# Interface changes in an antibody Fv against ribosomal protein bS6

The target is small ribosomal subunit protein bS6 from Deferribacterales.

Target sequence: MRVYETLFIVKPDLSQEDANKVFEQFKELIVKHNGKILHEEVWGKKTLAYKIQKFSEGYYFLINFEAEADFPKELERRFRLNESVIRFIVIKIDGKKFKLRNQPKKEETTPEEPKETVEEAKNEE

Starting Fv, with the heavy chain (HC) and light chain (LC) each numbered sequentially: VH: EVQLVQSGAEVKKPGSSVKVSCKASGGTSRYYLISWVRQAPGQGLEWMGVILLTYGKTNYAQKFQGRVTITADESTSTAYMELSSLRSEDTAVYYCARQEYFIPEVDSWGQGTLVTVSS VL: NFMLTQPHSVSESPGKTVTISCTRSSGSIDDNWVQWYQQRPGSAPTTVIYEDNKRFSGVPDRFSGSIDSSSNSASLTISGLKTEDEADYYCQSFDESTEAVVFGGGTKLTVL

Structure prediction before any mutation:
């Protein structure tokens, strides 16, 4: 078992609820392959570093998990097949440093700090 | 406040390699891009490639594919750009630039590193 | 692959307004954001505009960016020109198909 991190982006034209269903699907996938969820983050709708398929934003999700060494390739394959996922990264991380890094700190460059420059043009009603 | 500090100027012979460093100081988030951009004397800016520092994922401009290697040392918050098979046309100031992964805003530039390639 | 074309140089008097154009050669200027950088002689570039029209921290509001989809171009407009605005200006966009950054050729602004 090794420690991994995935960060993936879901199309912005879904509702938050539908984007969360995509997130749950991938957590279930990890567990079904004998993985363990260590940490998760829901960043909400954020600006992209550059436009993807003319989208300027997307829903960001982060999962830290333990899994067998052969699982990250299957996870990436499933990301590529999902029409709602527009970008993803999967990496192996240091499991000891992972536990130390999960302290809640706003001063570190988290996705939530630079919100003043991002239009949160979500459908407000 | 984070600053980018680059290694010092270098004089190189044609056919050799150069490796320039770019260190972020003052703390670093998990999700920064470091781009390398060069500028030959009297010329414009030319993008060479990028690394996502934490993940080591790279992408290179087609012109430099095969000659450039961008790497990172996460423990020291340092990115490196190595350019091989140097020619006189590679004489330039080499800059690193930092951008948060989630914002199309370059928020810091290194001071530049002059690389002179002379026979 | 596309190119971003800028005028080689522009000049204008202090207190006046100048516009620097940036024209995309193929595909749409709207396909990605345009950034603008200022570079004074002997110095590293600094960010002026990002996301087409957002000013970087500390940039005066006399600097503005805009997009004109009909001419497939971006513009940097500097009003109330000051002698300190004399610099080279570069536009930049992103080519999604190659995942490459594209710079314009640069424009030398002279304030006379």
């Amino acid at each position: 078992m090794r420690v991994y991190e995935t960060l993936f982006i879901v199309k912005p034209d879904l509702s938050q609820e539908d984007a969360n269903k995509v997130f749950e699907q991938f957590k279930e996938l990890i567990v079904k392959h004998n993985g363990k969820i260590l940490h998760e983050e829901v960043w909400g709708k954020k600006t992209l570093a550059y436009k993807i398929q003319k989208f300027s934003e997307g829903y960001y999700f982060l999962i830290n998990f333990e899994a067998e060494a052969d699982f990250p390739k299957e996870l990436e394959r499933r990301f590529r097949l999902n029409e709602s996922v527009i970008r993803f990264i999967v990496i192996k991380i240091d499991g000891k440093k992972f536990k130390l890094r999960n302290q809640p700190k706003k001063e570190e460059t988290t996705p939530e700090e630079p919100k003043e420059t991002v239009e949160e043009a979500k459908n407000e009603e | 406040e984070v600053q980018l500090v680059q290694s010092g100027a270098e004089v190189k012979k044609p056919g050799s390699s150069v490796k320039v460093s770019c260190k972020a100081s003052g703390g670093t988030s998990r999700y920064y891009l470091i781009s390398w951009v060069r500028q030959a004397p009297g010329q414009g800016l030319e993008w060479m490639g990028v690394i996502l520092l934490t993940y080591g994922k790279t992408n290179y401009a087609q012109k430099f594919q095969g000659r450039v290697t961008i790497t990172a040392d996460e423990s020291t918050s340092t990115a490196y750009m190595e350019l091989s098979s140097l020619r006189s046309e590679d004489t330039a100031v080499y800059y690193c630039a930092r951008q948060e992964y989630f914002i199309p805003e370059v928020d810091s530039w290194g001071q530049g590193t002059l690389v002179t390639v002379s026979s | 692959n596309f190119m971003l074309t800028q005028p080689h140089s522009v000049s204008e008097s202090p207190g006046k307004t100048v516009t620097i154009s940036c024209t995309r050669s193929s595909g749409s200027i709207d396909d990605n954001w345009v950034q603008w950088y200022q570079q004074r002689p002997g110095s590293a570039p600094t960010t002026v505009i990002y996301e087409d029209n957002k000013r970087f921290s500390g940039v005066p509001d006399r600097f503005s960016g805009s997009i004109d989809s009909s001419s497939n171009s971006a513009s940097l407009t500097i009003s109330g020109l000051k002698t300190e605005d004399e610099a080279d200006y570069y536009c930049q966009s992103f080519d999604e198909s190659t995942e490459a950054v594209v710079f314009g050729g640069g424009t030398k602004l002279t304030v006379l």

All structures and effects described here are computed, and none has been confirmed by experiment.

## Step 1: LC W33L

The starting Fv is the first template, the best design so far on which each change is made. LC W33L puts leucine in place of a framework tryptophan that lies against target T47, L48, Y50, K51 and S56. There is reason to expect that this change makes binding much weaker.

The variant has no reliable placement on the target. Leucine is probably too small to cover the stretch of strand and loop that the indole ring spans. The template keeps LC W33.

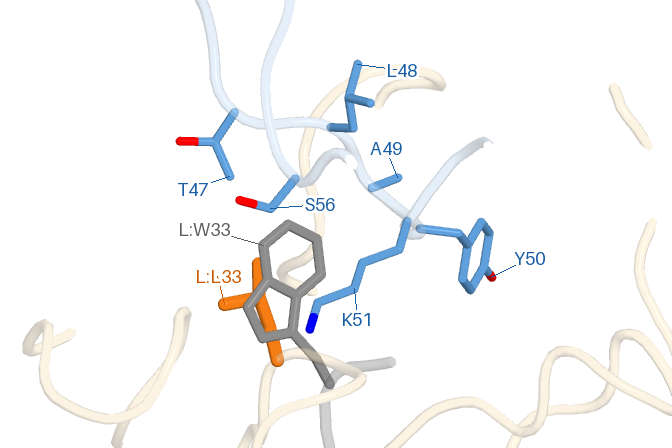
LC W33L is shown with the old side chain in gray, the new one in orange, and target residues, including T47, L48, Y50, K51 and S56, in blue. Throughout, dashed lines are the polar contacts of just the one model drawn; the text follows the consensus of the predictions, so the two can differ.

## Step 2: HC R30Y and LC N32Y

Two polar residues become tyrosine. HC R30, in CDR-H1, forms a salt bridge with target E41, while LC N32, in CDR-L1, rests against target K51 and hydrogen-bonds to its backbone. Judged against the template, the variant's predicted hold on the target is far looser.

Its contacts are uncertain. Loss of the charge pair, crowding near target K51, or both could be responsible. Neither change is kept.

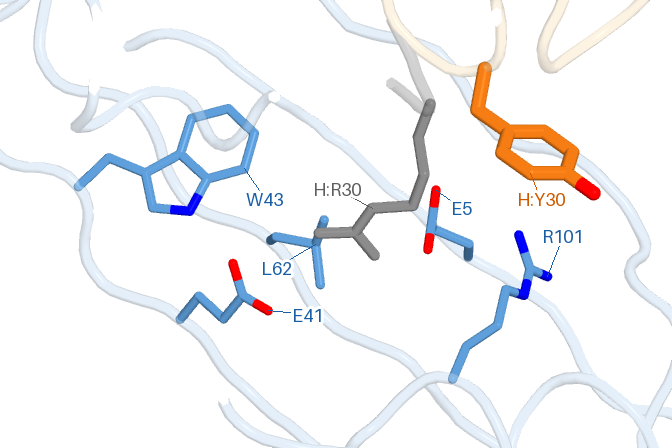
HC R30Y is overlaid on the template's pose near target E5, E41, W43, L62 and R101.

## Step 3: LC E51R

LC E51R reverses the charge of a CDR-L2 residue that only grazes target T47. The change is predicted to leave the Fv about as good a binder as before.

The arginine lies against target T47 and forms a hydrogen bond with it. That gain may be offset by the cost of desolvating and ordering a long, charged side chain. The template retains LC E51.

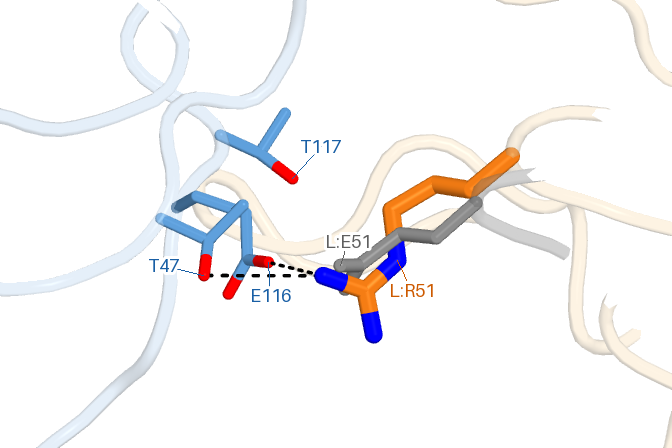
LC E51R is shown with target T47, E116 and T117.

## Step 4: HC F102P

HC F102P introduces proline into CDR-H3, where the phenylalanine meets the aromatic target residues W43 and Y60. Upon this change, the complex is expected to form less readily.

No dependable binding geometry emerges. Besides removing the aromatic ring, proline restricts the backbone and eliminates its amide hydrogen, which may distort the loop. The change is dropped.

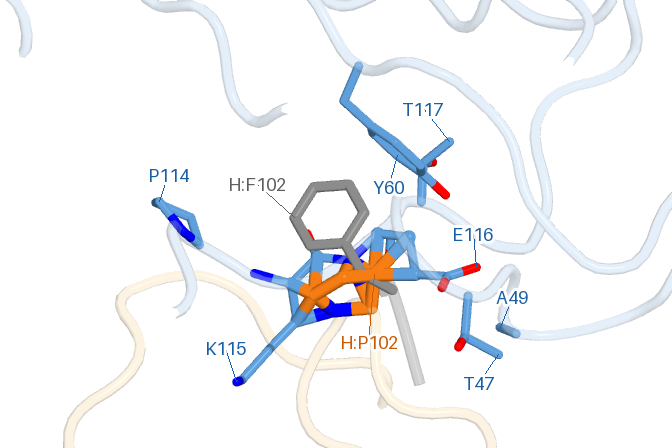
HC F102P is shown with target T47, A49, Y60 and P114 to T117.

## Step 5: HC E100F and LC E99M

Two glutamates give way to hydrophobic residues. HC E100, in CDR-H3, brushes target P114, and LC E99, in CDR-L3, forms a salt bridge with target R87. The double variant is predicted to lose much of the template's affinity.

Its position on the target is unresolved. Methionine cannot pair with the charge of target R87, and phenylalanine may fit poorly in CDR-H3, but the two effects cannot be separated. Both glutamates stay.

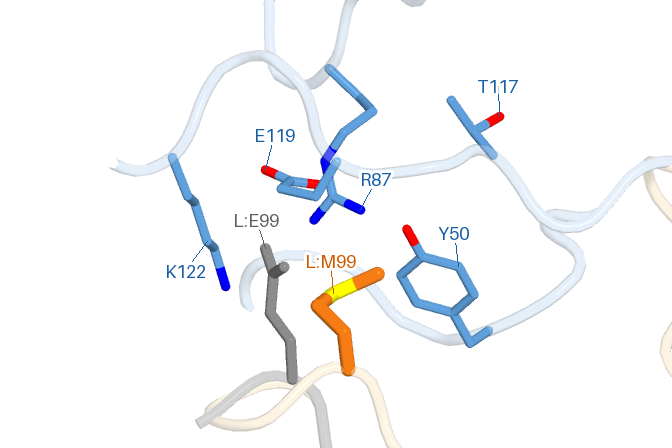
LC E99M is shown with target Y50, R87, T117, E119 and K122.

## Step 6: LC N32R

LC N32R replaces the asparagine that hydrogen-bonds to the backbone of target K51. Predicted affinity is severely compromised.

New contacts cannot be assigned with confidence. Arginine is probably too long to reproduce the close backbone contact, and it brings a positive charge next to the target lysine. The template is unchanged.

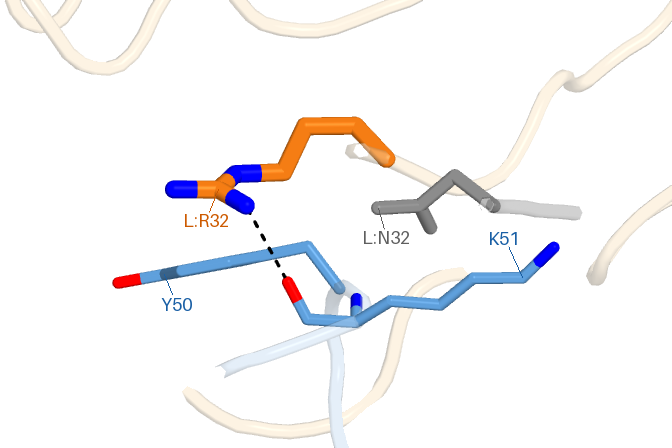
LC N32R is shown beside target Y50 and K51.

## Step 7: LC N32Y

LC N32Y is now made alone, again removing the amide that engages target K51. There is reason to expect weaker binding than with the template.

The variant lacks a well-defined pose, and a bulky ring plausibly fits badly where a short amide meets the target backbone. The loss is smaller than in step 2, which suggests that HC R30Y adds a penalty in that pair. LC N32 stays.

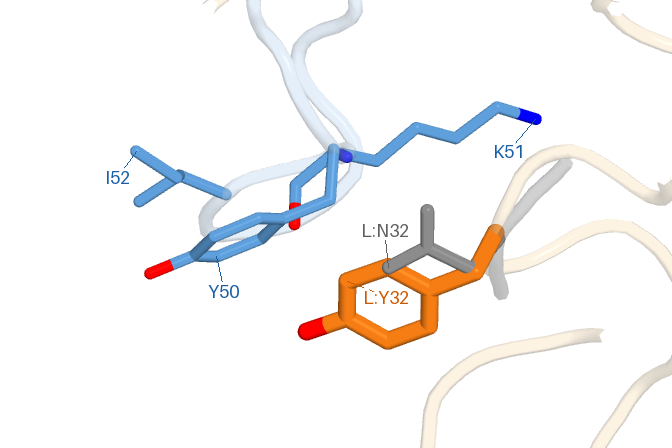
LC N32Y is overlaid on the template's pose beside target Y50, K51 and I52.

## Step 8: LC E96Q

LC E96Q neutralizes a CDR-L3 glutamate that leans on target I52 and hydrogen-bonds to the backbone of target Q53. Judged against the template, the variant's modelled hold is looser.

Where the glutamine sits is unclear. Because the two side chains are similar in size, the charge probably matters, perhaps because a carboxylate accepts a backbone hydrogen bond more strongly than an amide does. The change is not carried forward.

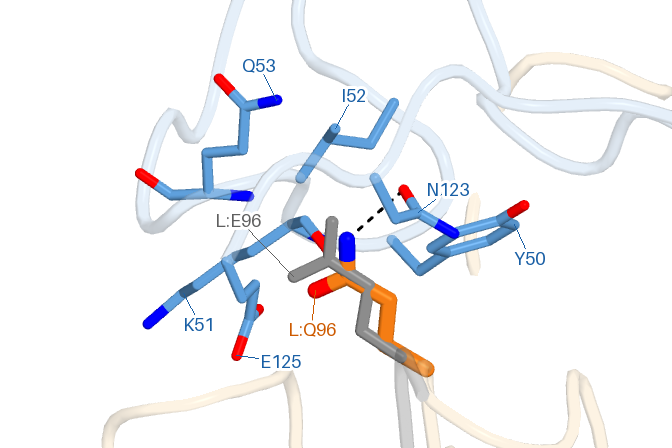
LC E96Q is shown with target Y50 to Q53, N123 and E125.

## Step 9: HC Y55L and LC N32S

Both changes shorten a side chain. HC Y55, in CDR-H2, hydrogen-bonds to target E5 and covers target I89 and I91, while LC N32 holds the backbone of target K51. Together, the changes are predicted to leave the Fv a much weaker binder.

No trustworthy pose is available. Leucine lacks the hydroxyl that reaches target E5, and serine may fall short of the target backbone, so either change could account for the loss. Both are set aside.

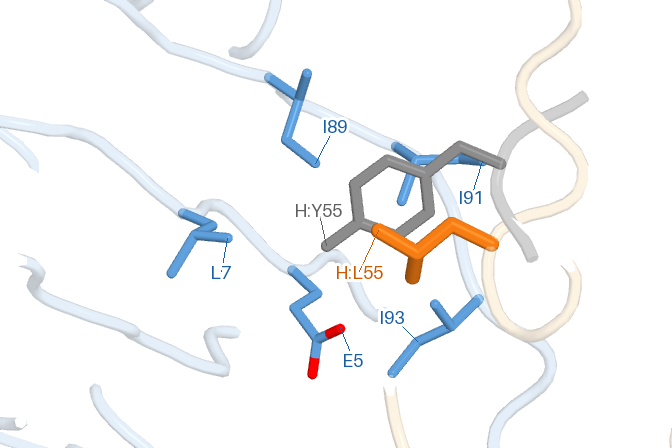
HC Y55L is shown with target E5, L7, I89, I91 and I93.

## Step 10: LC W33T and LC K54Y

LC W33T removes the indole that spans target T47, L48, Y50, K51 and S56. LC K54Y alters a CDR-L2 residue with no consistent target contact. With both changes, the complex is expected to form far less readily.

The variant's interface is undetermined. Loss of the tryptophan is a plausible cause, in line with step 1, although a contribution from LC K54Y cannot be excluded. The template takes neither change.

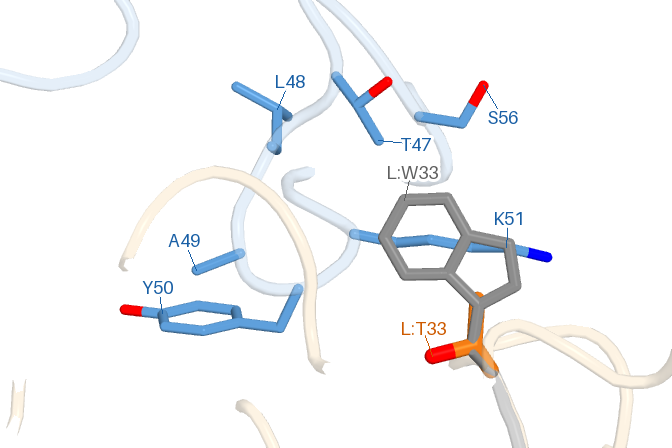
LC W33T is overlaid on the template's pose with target T47 to K51 and S56.

## Step 11: HC Y31F

HC Y31F removes the hydroxyl from a CDR-H1 tyrosine that sits against target W43. The variant is predicted to gain substantially in affinity, and it becomes the template.

The phenylalanine keeps the contact with target W43. Elsewhere, HC Y55 now reaches target L7 and HC F102 gains a backbone hydrogen bond to target T47, while LC W33 loses touch with that threonine. A purely nonpolar ring probably suits this hydrophobic patch because it spares the cost of burying a hydroxyl, and it may let the neighboring loops settle differently.

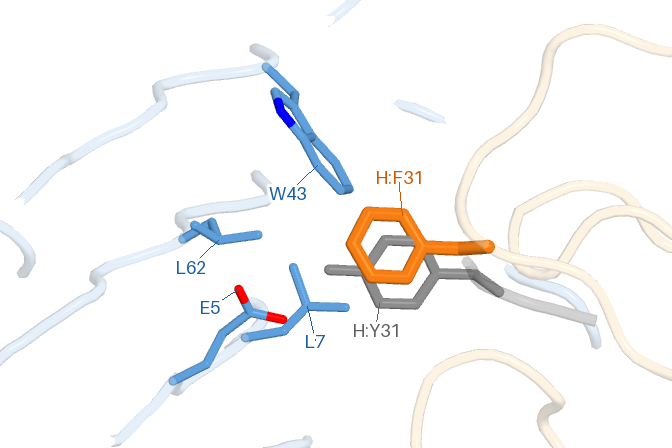
HC Y31F is shown with target E5, L7, W43 and L62.

## Step 12: HC L52I and LC F94R

HC L52I moves the branch point of a CDR-H2 side chain in marginal contact with target I89. LC F94R replaces a CDR-L3 ring that rests on target Y50. Relative to the new template, computed affinity is heavily compromised.

The variant cannot be placed reliably. Exchanging an aromatic contact for a charge is the more drastic change chemically, but neither change is tested alone. The template keeps HC L52 and LC F94.

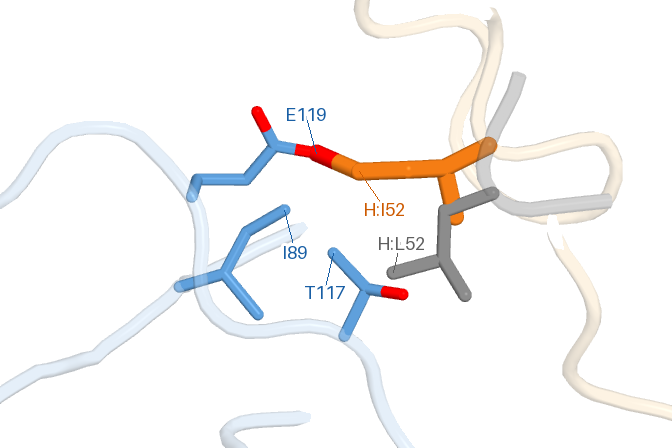
HC L52I is shown with target I89, T117 and E119.

## Step 13: HC I103G

HC I103G removes a CDR-H3 side chain that only skims target T47, L48 and A49. There is reason to expect much stronger binding, and the change joins HC Y31F in the template.

The pose shifts, and the glycine forms a backbone-to-backbone hydrogen bond with target L48. LC W33 regains its contact with target T47, while HC F102 loses its hydrogen bond to that residue. Removing a branched side chain that contributes little probably gives the loop the room and flexibility to fit the target more closely.

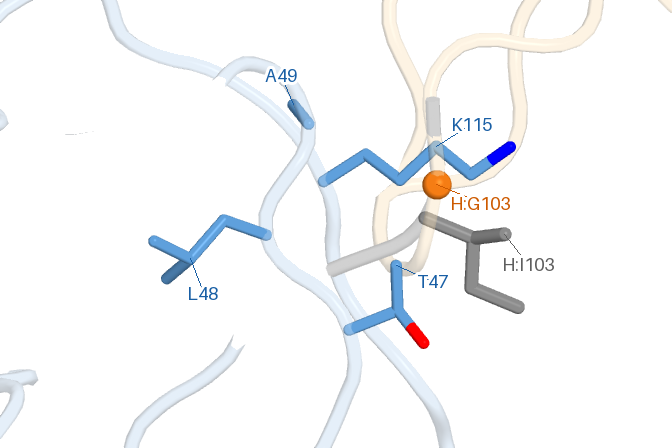
HC I103G is shown with target T47, L48, A49 and K115.

## Step 14: HC T54V and HC F102T

HC T54V changes a CDR-H2 threonine that lightly touches target K97. HC F102T replaces a ring that, in the current template, contacts target W43, K46, Y60, P114 and K115. Judged against that template, the variant's predicted hold is firmer, and both changes are kept.

HC V54 grazes target R101, and HC T102 retains the ring's partners except target P114. The salt bridge from HC R30 to target E41 disappears, as does the hydrogen bond from HC G103 to target L48. These contacts do not explain the gain, and neither change can be credited alone.

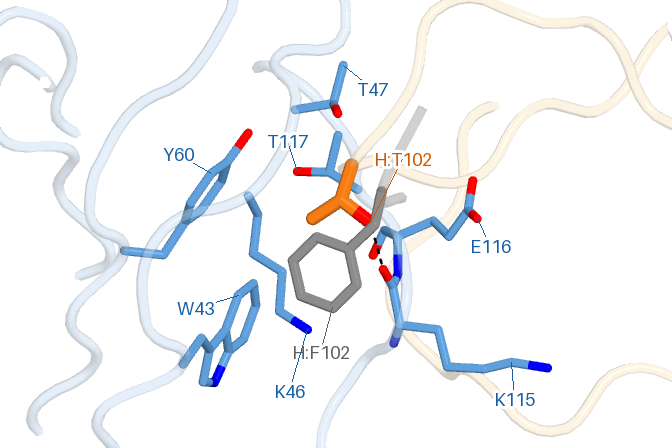
HC F102T is shown with target W43, K46, T47, Y60 and K115 to T117.

## The design with HC Y31F, T54V, F102T and I103G

The best design of the series carries these four HC changes with the original LC. It is predicted to bind far more strongly than the starting Fv, and its interface is modelled with confidence.

Final sequence: VH: EVQLVQSGAEVKKPGSSVKVSCKASGGTSRFYLISWVRQAPGQGLEWMGVILLVYGKTNYAQKFQGRVTITADESTSTAYMELSSLRSEDTAVYYCARQEYTGPEVDSWGQGTLVTVSS VL: NFMLTQPHSVSESPGKTVTISCTRSSGSIDDNWVQWYQQRPGSAPTTVIYEDNKRFSGVPDRFSGSIDSSSNSASLTISGLKTEDEADYYCQSFDESTEAVVFGGGTKLTVL

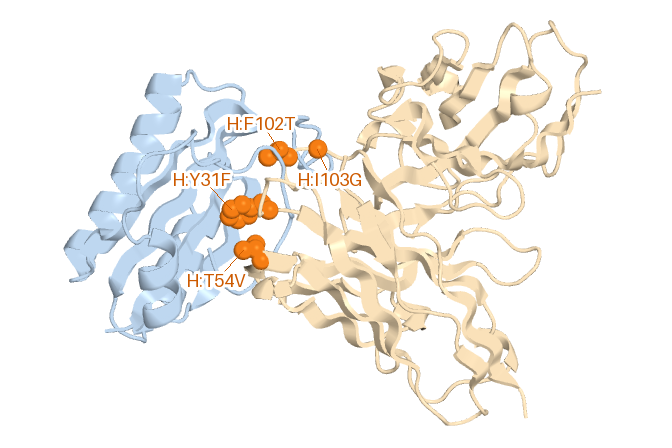
The whole final complex is shown with the target in pale blue, the Fv in pale orange and the side chains that differ from the start as orange spheres.

## What the target wants from a binder

On the LC side, the predictions favor preserving the residues that hold the target from T47 to S56. LC W33 supplies a broad aromatic surface, LC N32 a short amide for the backbone of target K51, and LC E96 a carboxylate for the backbone of target Q53. The ring of LC F94 on target Y50 and the salt bridge from LC E99 to target R87 also appear worth keeping, although that evidence comes from paired changes.

On the HC side, they favor aromatic residues over the target's hydrophobic strands. HC F31, which needs no hydroxyl, lies against target L7, W43 and L62. HC Y55, varied only in a pair, covers target I89 and I91 and hydrogen-bonds to target E5. In CDR-H3, glycine is preferred to isoleucine at HC 103, and threonine serves at HC 102, at least alongside HC V54 and G103.

The predictions argue against shrinking LC W33, placing a long or bulky residue at LC 32, neutralizing LC E96 and putting proline at HC 102. Individual polar contacts are an uncertain guide: LC E51R adds a hydrogen bond without predicted benefit, while the best design gives up both a salt bridge and a backbone hydrogen bond.